# An antibody Fv against an *Escherichia coli* autotransporter

The surface this antibody covers on its target, an *Escherichia coli* autotransporter, consists of strands and adjoining loops that mix aliphatic, aromatic and charged side chains. All structures and binding effects described here come from computation, not from laboratory measurement.

Target sequence: MATALYSPIALASTVEYGETVDGVVLEKDIQLVYGTANNTKINPGGEQHIKEFGVSSNTEIKGGYQYIEMNGTAEYSVLNDGYQIVQMGGAANQTTLNNGVLQVYGAANDPTIKGGRLIVEKDGITVLAAIEKGGLLEVKEGD

Starting design: VH: EVQLQQSGPELVQPGASVKISCKTSGYTNDKYYIHWVKQSHGKSLEWIGGIYSLNGATSYKQSFKDKATLTVDKSSSTAYMELNSLTSEDSAVYYCATYSFNYWGQGTLVTVSA VL: DILLTQSPAILSVSPGERVSFSCRASQSVGHQLHWFQQRINGSPRLLIEYALVPRSGIPSRFSGSGSGTDFTLTINSVESEDIADYYCQQTKQEPLTFGSGTKLEIK

Computed backbone of the complex, before any changes:
């Protein structure tokens, strides 16, 4: 009974400026990253929001969402299912896309697309994308 | 800590233009996004648009596209909003805010009177 | 545009009471719904991000719940300093929109 009514994300949800966390697993949880998050695992229902000046490294996306917001940066993410969404002013560096959707309104630098879909939206930029057999590139209006 | 300091109140005549400033401080780099929000007396908040400092890219609510012009001066870390062809319906408090809305300016009162 | 409907327009409660603010979106915004407090003559203050996550420094009596279209801000035990207008806001899509607000009064 008590565990069914417990709110699991209220206590571990924010990485504040100057803080670093490591190895957090998100399951129906929301992580807000103003500081630094290393080795986060995003399962279905999980959300990581990399806020202004926030940095994530080595995030594994396994069916949830990683949002990279204005001035946020994600380094070395691995997308195995789910979504990486790079908003205007955000940057995803060296993402490996094995499956799922990488959607770019900002910048995706040096992504490796082994499967799934890379979608470059209006004003989105990708640089030095390596698209392997099984990957799909879509480029939308204004590009 | 990020701080947004807006220019002071404006009393203007109908048909005139006004330019409101929003000076940013506390950013660790010159890449920031500023939202602008209108609040008429006794009314809710209305998003006008925003501007990215790096490339000057703007986004506007459709109803403000012909009313507001957003600019940024990177050398002074100041964002601006110009409102043109003022009418009494433009009388409001105008706010600037950071991308996440976690920091807001103090507001600039614009009063349009005959 | 995504319309946010807040109800009621005015909440009048006694100190120490639990109060809930409702925000309903015209279409799903997932968790991209945020709550703001605005005291008289003040700027809006971000209270709750992403429907659920209190900002650092917000009193623990504030909490948020909901996803999709139906959202609630709750003050567990109202204090006199909580007299303010409360707004919801969605950031799922442009134009960004705010609700009409709920005024909290203390009897």
């Amino acid at each position: 009974m008590a565990t069914a009514l417990y709110s699991p994300i209220a206590l571990a949800s924010t990485v504040e400026y100057g803080e670093t966390v490591d190895g957090v697993v998100l399951e129906k949880d929301i992580q807000l990253v103003y500081g630094t998050a290393n080795n986060t695992k995003i399962n279905p229902g999980g959300e990581q929001h990399i806020k202004e000046f926030g940095v994530s490294s080595n995030t594994e996306i396994k069916g949830g969402y990683q949002y990279i917001e204005m001035n946020g940066t994600a380094e070395y993410s691995v997308l195995n299912d789910g979504y990486q969404i790079v908003q205007m002013g955000g940057a995803a560096n060296q993402t490996t896309l094995n499956n799922g959707v990488l959607q770019v309104y900002g910048a995706a630098n040096d992504p490796t697309i082994k499967g799934g879909r890379l979608i470059v939206e209006k004003d989105g930029i990708t640089v030095l994308a390596a698209i392997e057999k099984g990957g799909l590139l879509e480029v939308k209006e204004g590009d | 800590e990020v701080q947004l300091q807006q220019s002071g109140p404006e009393l203007v005549q109908p048909g005139a233009s006004v330019k409101i400033s929003c000076k940013t401080s506390g950013y660790t780099n010159d890449k920031y996004y500023i939202h602008w929000v209108k609040q008429s007396h006794g009314k809710s908040l209305e998003w006008i648009g925003g501007i990215y400092s790096l490339n000057g890219a703007t986004s506007y609510k459709q109803s403000f596209k012909d009313k507001a012009t957003l600019t940024v001066d990177k050398s002074s870390s100041t964002a601006y909003m110009e409102l043109n062809s003022l009418t009494s319906e433009d009388s409001a408090v105008y706010y600037c805010a950071t991308y996440s809305f976690n920091y807001w300016g103090q507001g600039t009162l614009v009063t349009v009177s005959a | 545009d995504i319309l946010l409907t807040q109800s009621p327009a005015i909440l009048s409660v006694s100190p120490g009471e639990r109060v809930s603010f409702s925000c309903r979106a015209s279409q799903s915004v997932g968790h991209q719904l945020h709550w703001f407090q605005q005291r008289i003559n003040g700027s809006p203050r971000l209270l709750i991000e992403y429907a659920l996550v209190p900002r650092s420094g917000i009193p623990s009596r504030f909490s948020g719940s909901g996803s999709g279209t139906d959202f609630t801000l709750t003050i567990n035990s109202v204090e006199s300093e909580d007299i303010a207008d409360y707004y919801c806001q969605q950031t799922k899509q442009e134009p960004l929109t705010f609700g009409s607000g709920t005024k909290l009064e203390i009897k």

HC and LC denote the antibody's heavy and light chains, and numbering runs sequentially along each chain.

## 1. LC Q32R and R55L

LC Q32R with R55L is a probable impairment in binding, and the starting design stands. Beforehand, LC Gln32 grazes target Tyr67 and Gln87, while LC Arg55 forms a salt bridge with target Glu16 and lies against Tyr34. The variant cannot be placed reliably. Leucine cannot pair with a carboxylate, which may contribute to the loss.

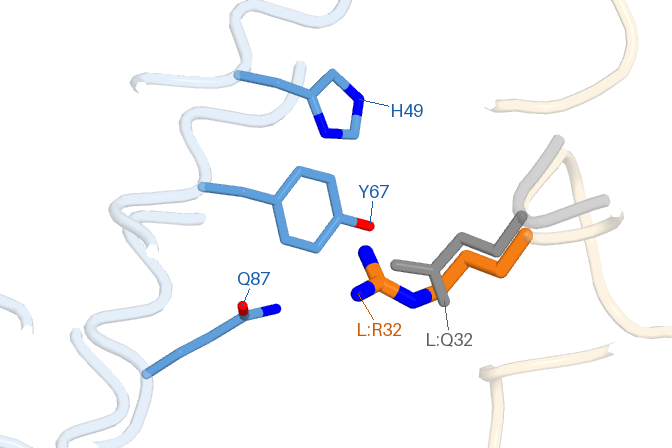
LC Q32R near target His49, Tyr67 and Gln87, with the old side chain in gray, the new one in orange and target residues in blue. Only one of the repeated predictions is pictured each time, with dashes for its possible hydrogen bonds; the text goes by what most predictions agree on, which may be fewer bonds.

## 2. LC P54Y and R55K

The predicted binding outcome for LC P54Y with R55K is a wash, and neither is kept. LC Tyr54, like the proline, only brushes target Thr14. LC Lys55 hydrogen-bonds to target Tyr34 but lacks the Glu16 salt bridge. That bridge therefore seems dispensable, at least while the position stays positively charged.

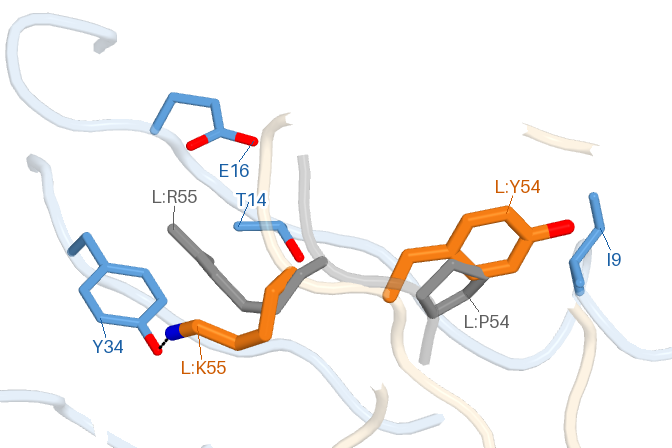
LC R55K and P54Y beside target Thr14, Glu16 and Tyr34.

## 3. HC T28P and Y52N

The HC T28P, Y52N variant is predicted to bind better than the starting design and becomes the best design so far. In CDR-H1, proline rests against target Phe53, which threonine only skimmed. In CDR-H2, asparagine gives up most of the tyrosine's contact with target Met70 and Gly89. HC Tyr33 gains a backbone hydrogen bond to target Glu52, although hydrogen bonds to target Glu47, Lys51 and Gln87 disappear. Proline's nonpolar ring plausibly suits an aromatic neighbour, but the credit cannot be divided.

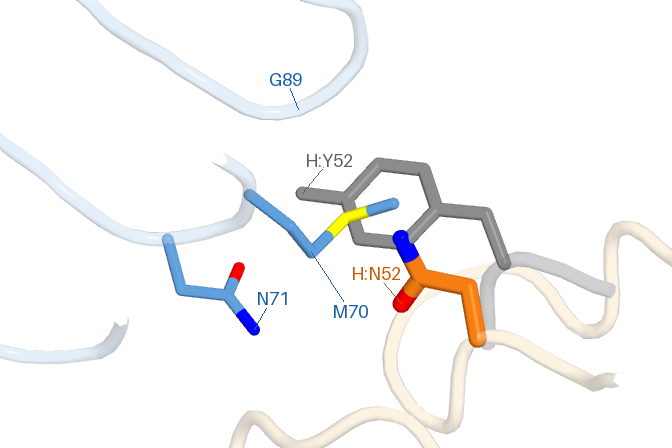
HC Y52N near target Met70, Asn71 and Gly89.

## 4. HC Y27I and N102G

HC Y27I with N102G produces much weaker predicted binding and is discarded. HC Tyr27 lies against target Phe53, and HC Asn102 against target Tyr34. No dependable model of the new complex emerges. Isoleucine's branched shape may fit poorly, or glycine may remove a contact and loosen CDR-H3.

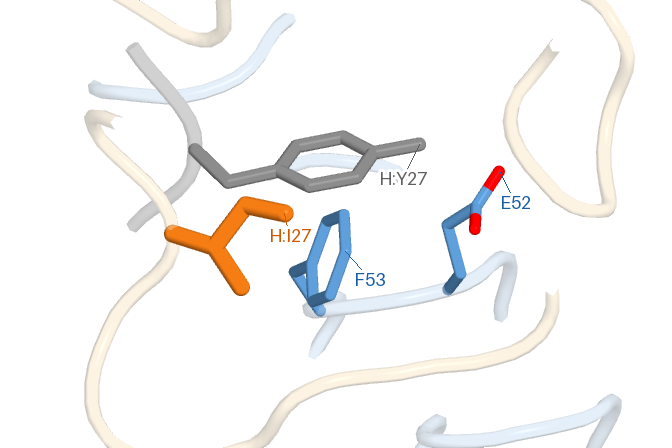
HC Y27I beside target Glu52 and Phe53.

## 5. HC Y33F and Y99D

HC Y33F with Y99D probably impairs binding and is set aside. HC Phe33 still meets target Met70, but the backbone hydrogen bond to Glu52 is gone. HC Asp99 loses the tyrosine's contact with Met70 and brings a negative charge close to Glu52. Repulsion is a likely cost, and a new hydrogen bond from HC Ser100 to that glutamate does not appear to compensate.

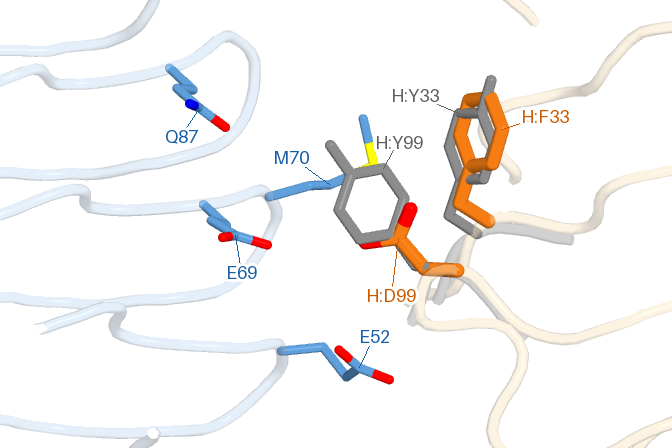
HC Y99D and Y33F among target Glu52, Glu69, Met70 and Gln87.

## 6. LC Q32F and E94D

Against the best design so far, the computed outcome for LC Q32F with E94D is a large gain, and both are carried forward. LC Gln32 has no persistent contact at this stage, whereas phenylalanine settles against target His49 and Tyr67. HC Tyr32 also reaches target Phe53, and LC His31 regains its hydrogen bond to target Glu47. LC residue 94 stays off the target in both forms, so the new aromatic contact is the likelier cause, though it is not tested alone.

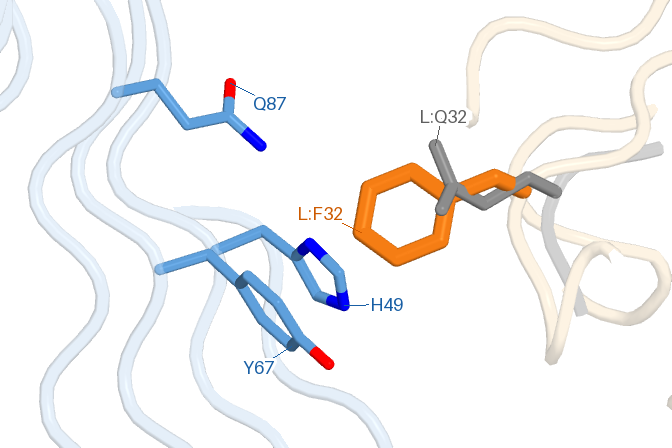
LC Q32F beside target His49, Tyr67 and Gln87.

## 7. LC E49Y, Y50W and S56R

The LC E49Y, Y50W, S56R variant is expected to be a far worse binder and is dropped. LC Glu49, a framework residue, contacts target Leu32 and hydrogen-bonds to Tyr34. LC Tyr50 sits against target Leu32, His49 and Lys51, hydrogen-bonding to Lys51 and Glu69, while LC Ser56 hydrogen-bonds to target Glu16. The variant's position is uncertain, but three larger side chains could plausibly crowd this polar network.

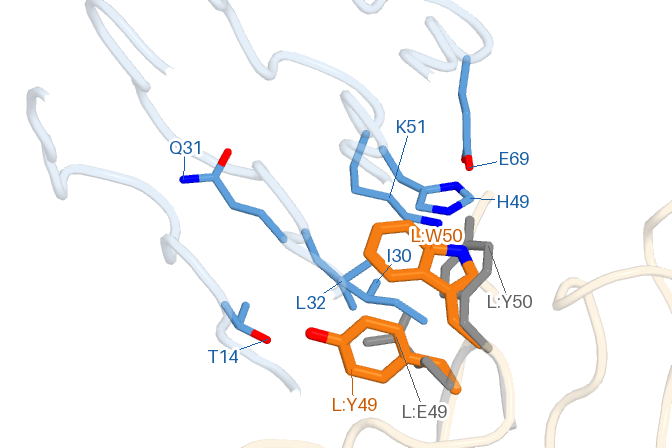
LC Y50W and E49Y, laid onto the earlier design's pose, near target Leu32, His49, Lys51 and Glu69.

## 8. HC S100F and LC F32S

What HC S100F with LC F32S produces is a steep fall in predicted binding, so neither is retained. HC Ser100 lies against target Tyr34, where phenylalanine may be too bulky. Serine at LC 32 is probably too small to span target His49 and Tyr67 as the ring does. With no trustworthy model of the variant, both explanations remain tentative.

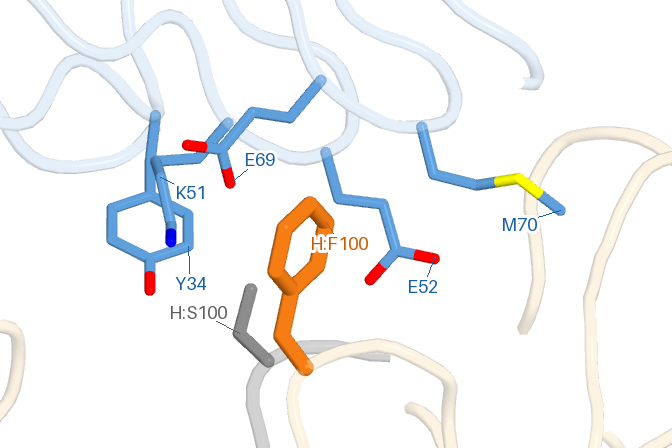
HC S100F among target Tyr34, Lys51, Glu52, Glu69 and Met70.

## 9. HC N52Y and LC F32Y

HC N52Y with LC F32Y is a probable setback for binding and is not adopted. The restored HC Tyr52 recovers its contacts with target Met70 and Gly89. LC Tyr32, however, keeps target His49 while losing Tyr67, and HC Tyr32 leaves target Phe53. The added hydroxyl at LC 32 may be unwelcome, although tyrosine at HC 52 could also be responsible, since its removal accompanied the gain in round 3.

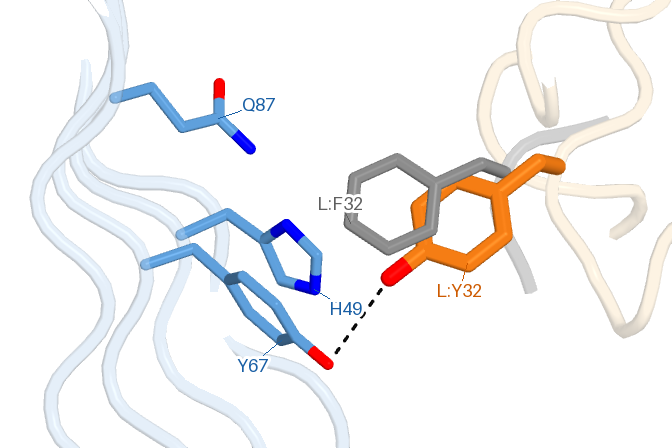
LC F32Y beside target His49, Tyr67 and Gln87.

## 10. HC S53N and L54A

For HC S53N with L54A, the modelled binding outcome is a gain, making this the best design so far. Neither CDR-H2 position holds a lasting contact with the target before or after replacement, so the contacts do not explain the result.

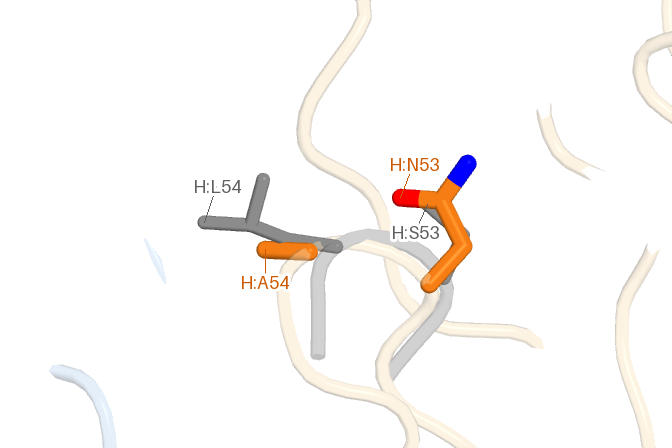
HC S53N and L54A, with no target residue close enough to be drawn.

## 11. HC N29S, HC N102D and LC R55L

The variant carrying HC N29S, HC N102D and LC R55L is predicted to bind far worse than the best design so far and is abandoned. HC Ser29 loses the asparagine's contact with target Phe53, and HC Asp102 draws back from target Tyr34. LC Leu55 forfeits the salt bridge to target Glu16, whose hydrogen bond with LC Ser56 also disappears. LC Glu49 gains a salt bridge to target Lys51, apparently to little benefit. Adding a negative charge and removing a positive one may be costly on this acidic surface.

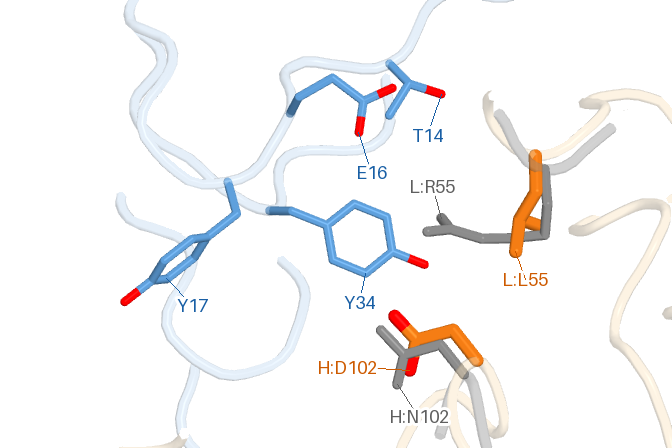
HC N102D and LC R55L near target Glu16, Tyr17 and Tyr34.

## 12. HC Y27L, HC N29S and LC Y50H

Together, HC Y27L, HC N29S and LC Y50H produce tighter predicted binding, and all three are kept. HC Leu27 and Ser29 both meet target Phe53, so position 27 need not be aromatic, and Ser29 seems unlikely to explain the previous round's loss by itself. The smaller LC His50 retains contact with target Leu32 and His49 and the hydrogen bond to Lys51, but not the one to Glu69. HC Asn102 gains a hydrogen bond to target Tyr17, and LC His31 now also leans on target Glu47. The benefit may lie in this adjusted fit.

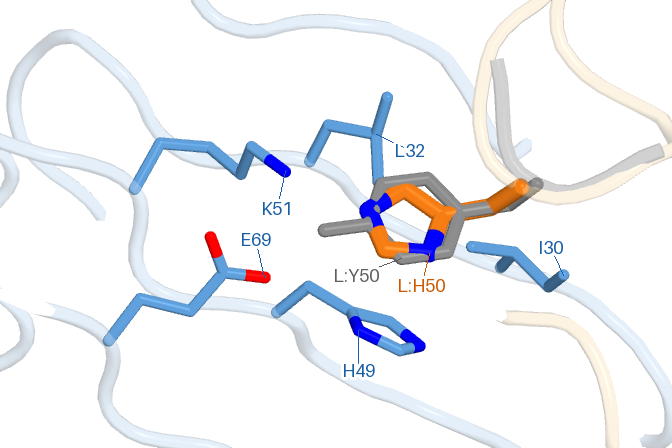
LC Y50H among target Ile30, Leu32, His49, Lys51 and Glu69.

## 13. HC Y33E, HC Y103A and LC L52F

The combination of HC Y33E, HC Y103A and LC L52F probably weakens binding and is not carried forward. HC Glu33 keeps contact with target Met70 but loses the backbone hydrogen bond to Glu52. HC Ala103 no longer reaches target Tyr17, and neighbouring HC Asn102 loses both Tyr17 and Tyr34. LC Phe52 adds target Ala12 to the leucine's contact with Ile30, but the heavy-chain losses seem to outweigh this.

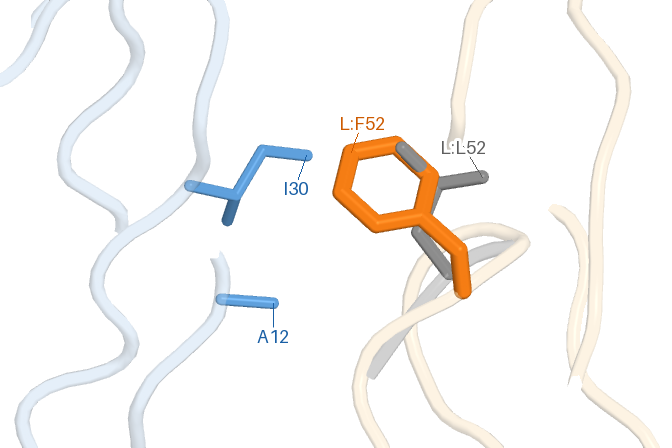
LC L52F beside target Ala12 and Ile30.

## 14. HC Y32W and LC L52V

Compared with the best design so far, the predicted outcome for HC Y32W with LC L52V is essentially even, and neither is adopted. HC Trp32 meets target Phe53 as tyrosine does, and LC Val52 meets target Ile30 as leucine does. Both positions appear to tolerate a change of size within the same chemical class.

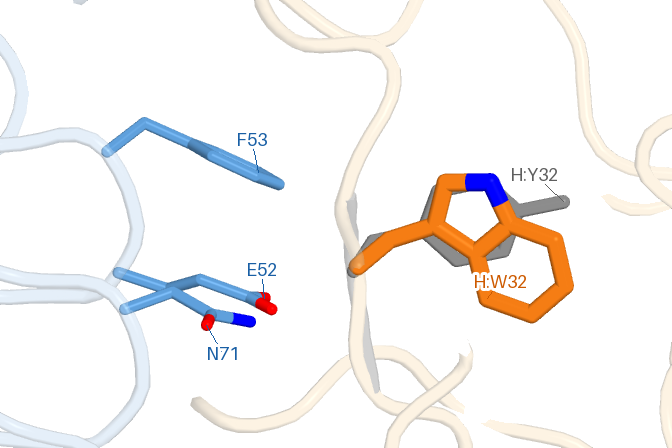
HC Y32W near target Glu52, Phe53 and Asn71.

## The resulting design and what the target favors

The best design overall comes from round 12. It carries HC Y27L, T28P, N29S, Y52N, S53N and L54A, with LC Q32F, Y50H and E94D. Its interface is modelled with confidence, and it is predicted to bind far better than the starting design.

Final design: VH: EVQLQQSGPELVQPGASVKISCKTSGLPSDKYYIHWVKQSHGKSLEWIGGINNANGATSYKQSFKDKATLTVDKSSSTAYMELNSLTSEDSAVYYCATYSFNYWGQGTLVTVSA VL: DILLTQSPAILSVSPGERVSFSCRASQSVGHFLHWFQQRINGSPRLLIEHALVPRSGIPSRFSGSGSGTDFTLTINSVESEDIADYYCQQTKQDPLTFGSGTKLEIK

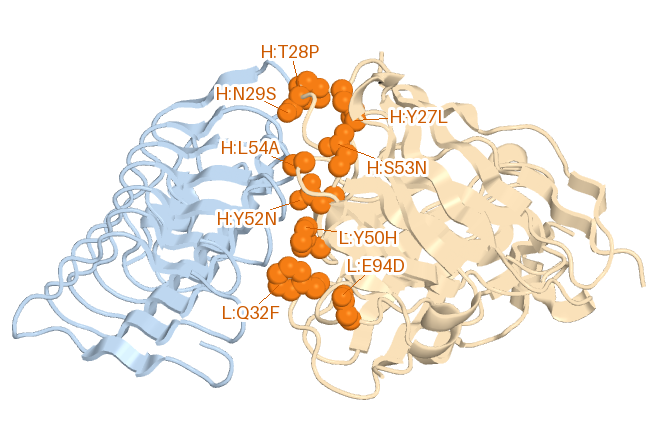
The whole final complex, with the target in pale blue, the binder in pale orange and side chains that differ from the start as orange spheres.

Because every round combines replacements, preferences at single positions are inferences. On the light chain, the predictions favor phenylalanine at LC 32 against target His49 and Tyr67, and aliphatic residues at LC 52 and 53 over target Ile30 and Leu32. They also favor hydrogen-bonding side chains: LC His31 for target Glu47, LC Glu49 for Tyr34, LC His50 for Lys51, and LC Ser56 beside a positive LC 55 for Glu16.

On the heavy chain, they favor surrounding target Phe53 with HC Leu27, Pro28, Ser29 and an aromatic ring at HC 32. Tyrosines at HC 33 and 99 cover target Met70 and Glu52, while HC Ser100, Asn102 and Tyr103 between them engage target Tyr34 and Tyr17.

The predictions argue against new acidic residues at HC 33, 99 or 102, leucine at LC 55, and the removal of side-chain contacts at HC 102 or 103. They also discourage added bulk at HC 100 or across LC 49, 50 and 56, and exchanging LC Phe32 for serine or even tyrosine.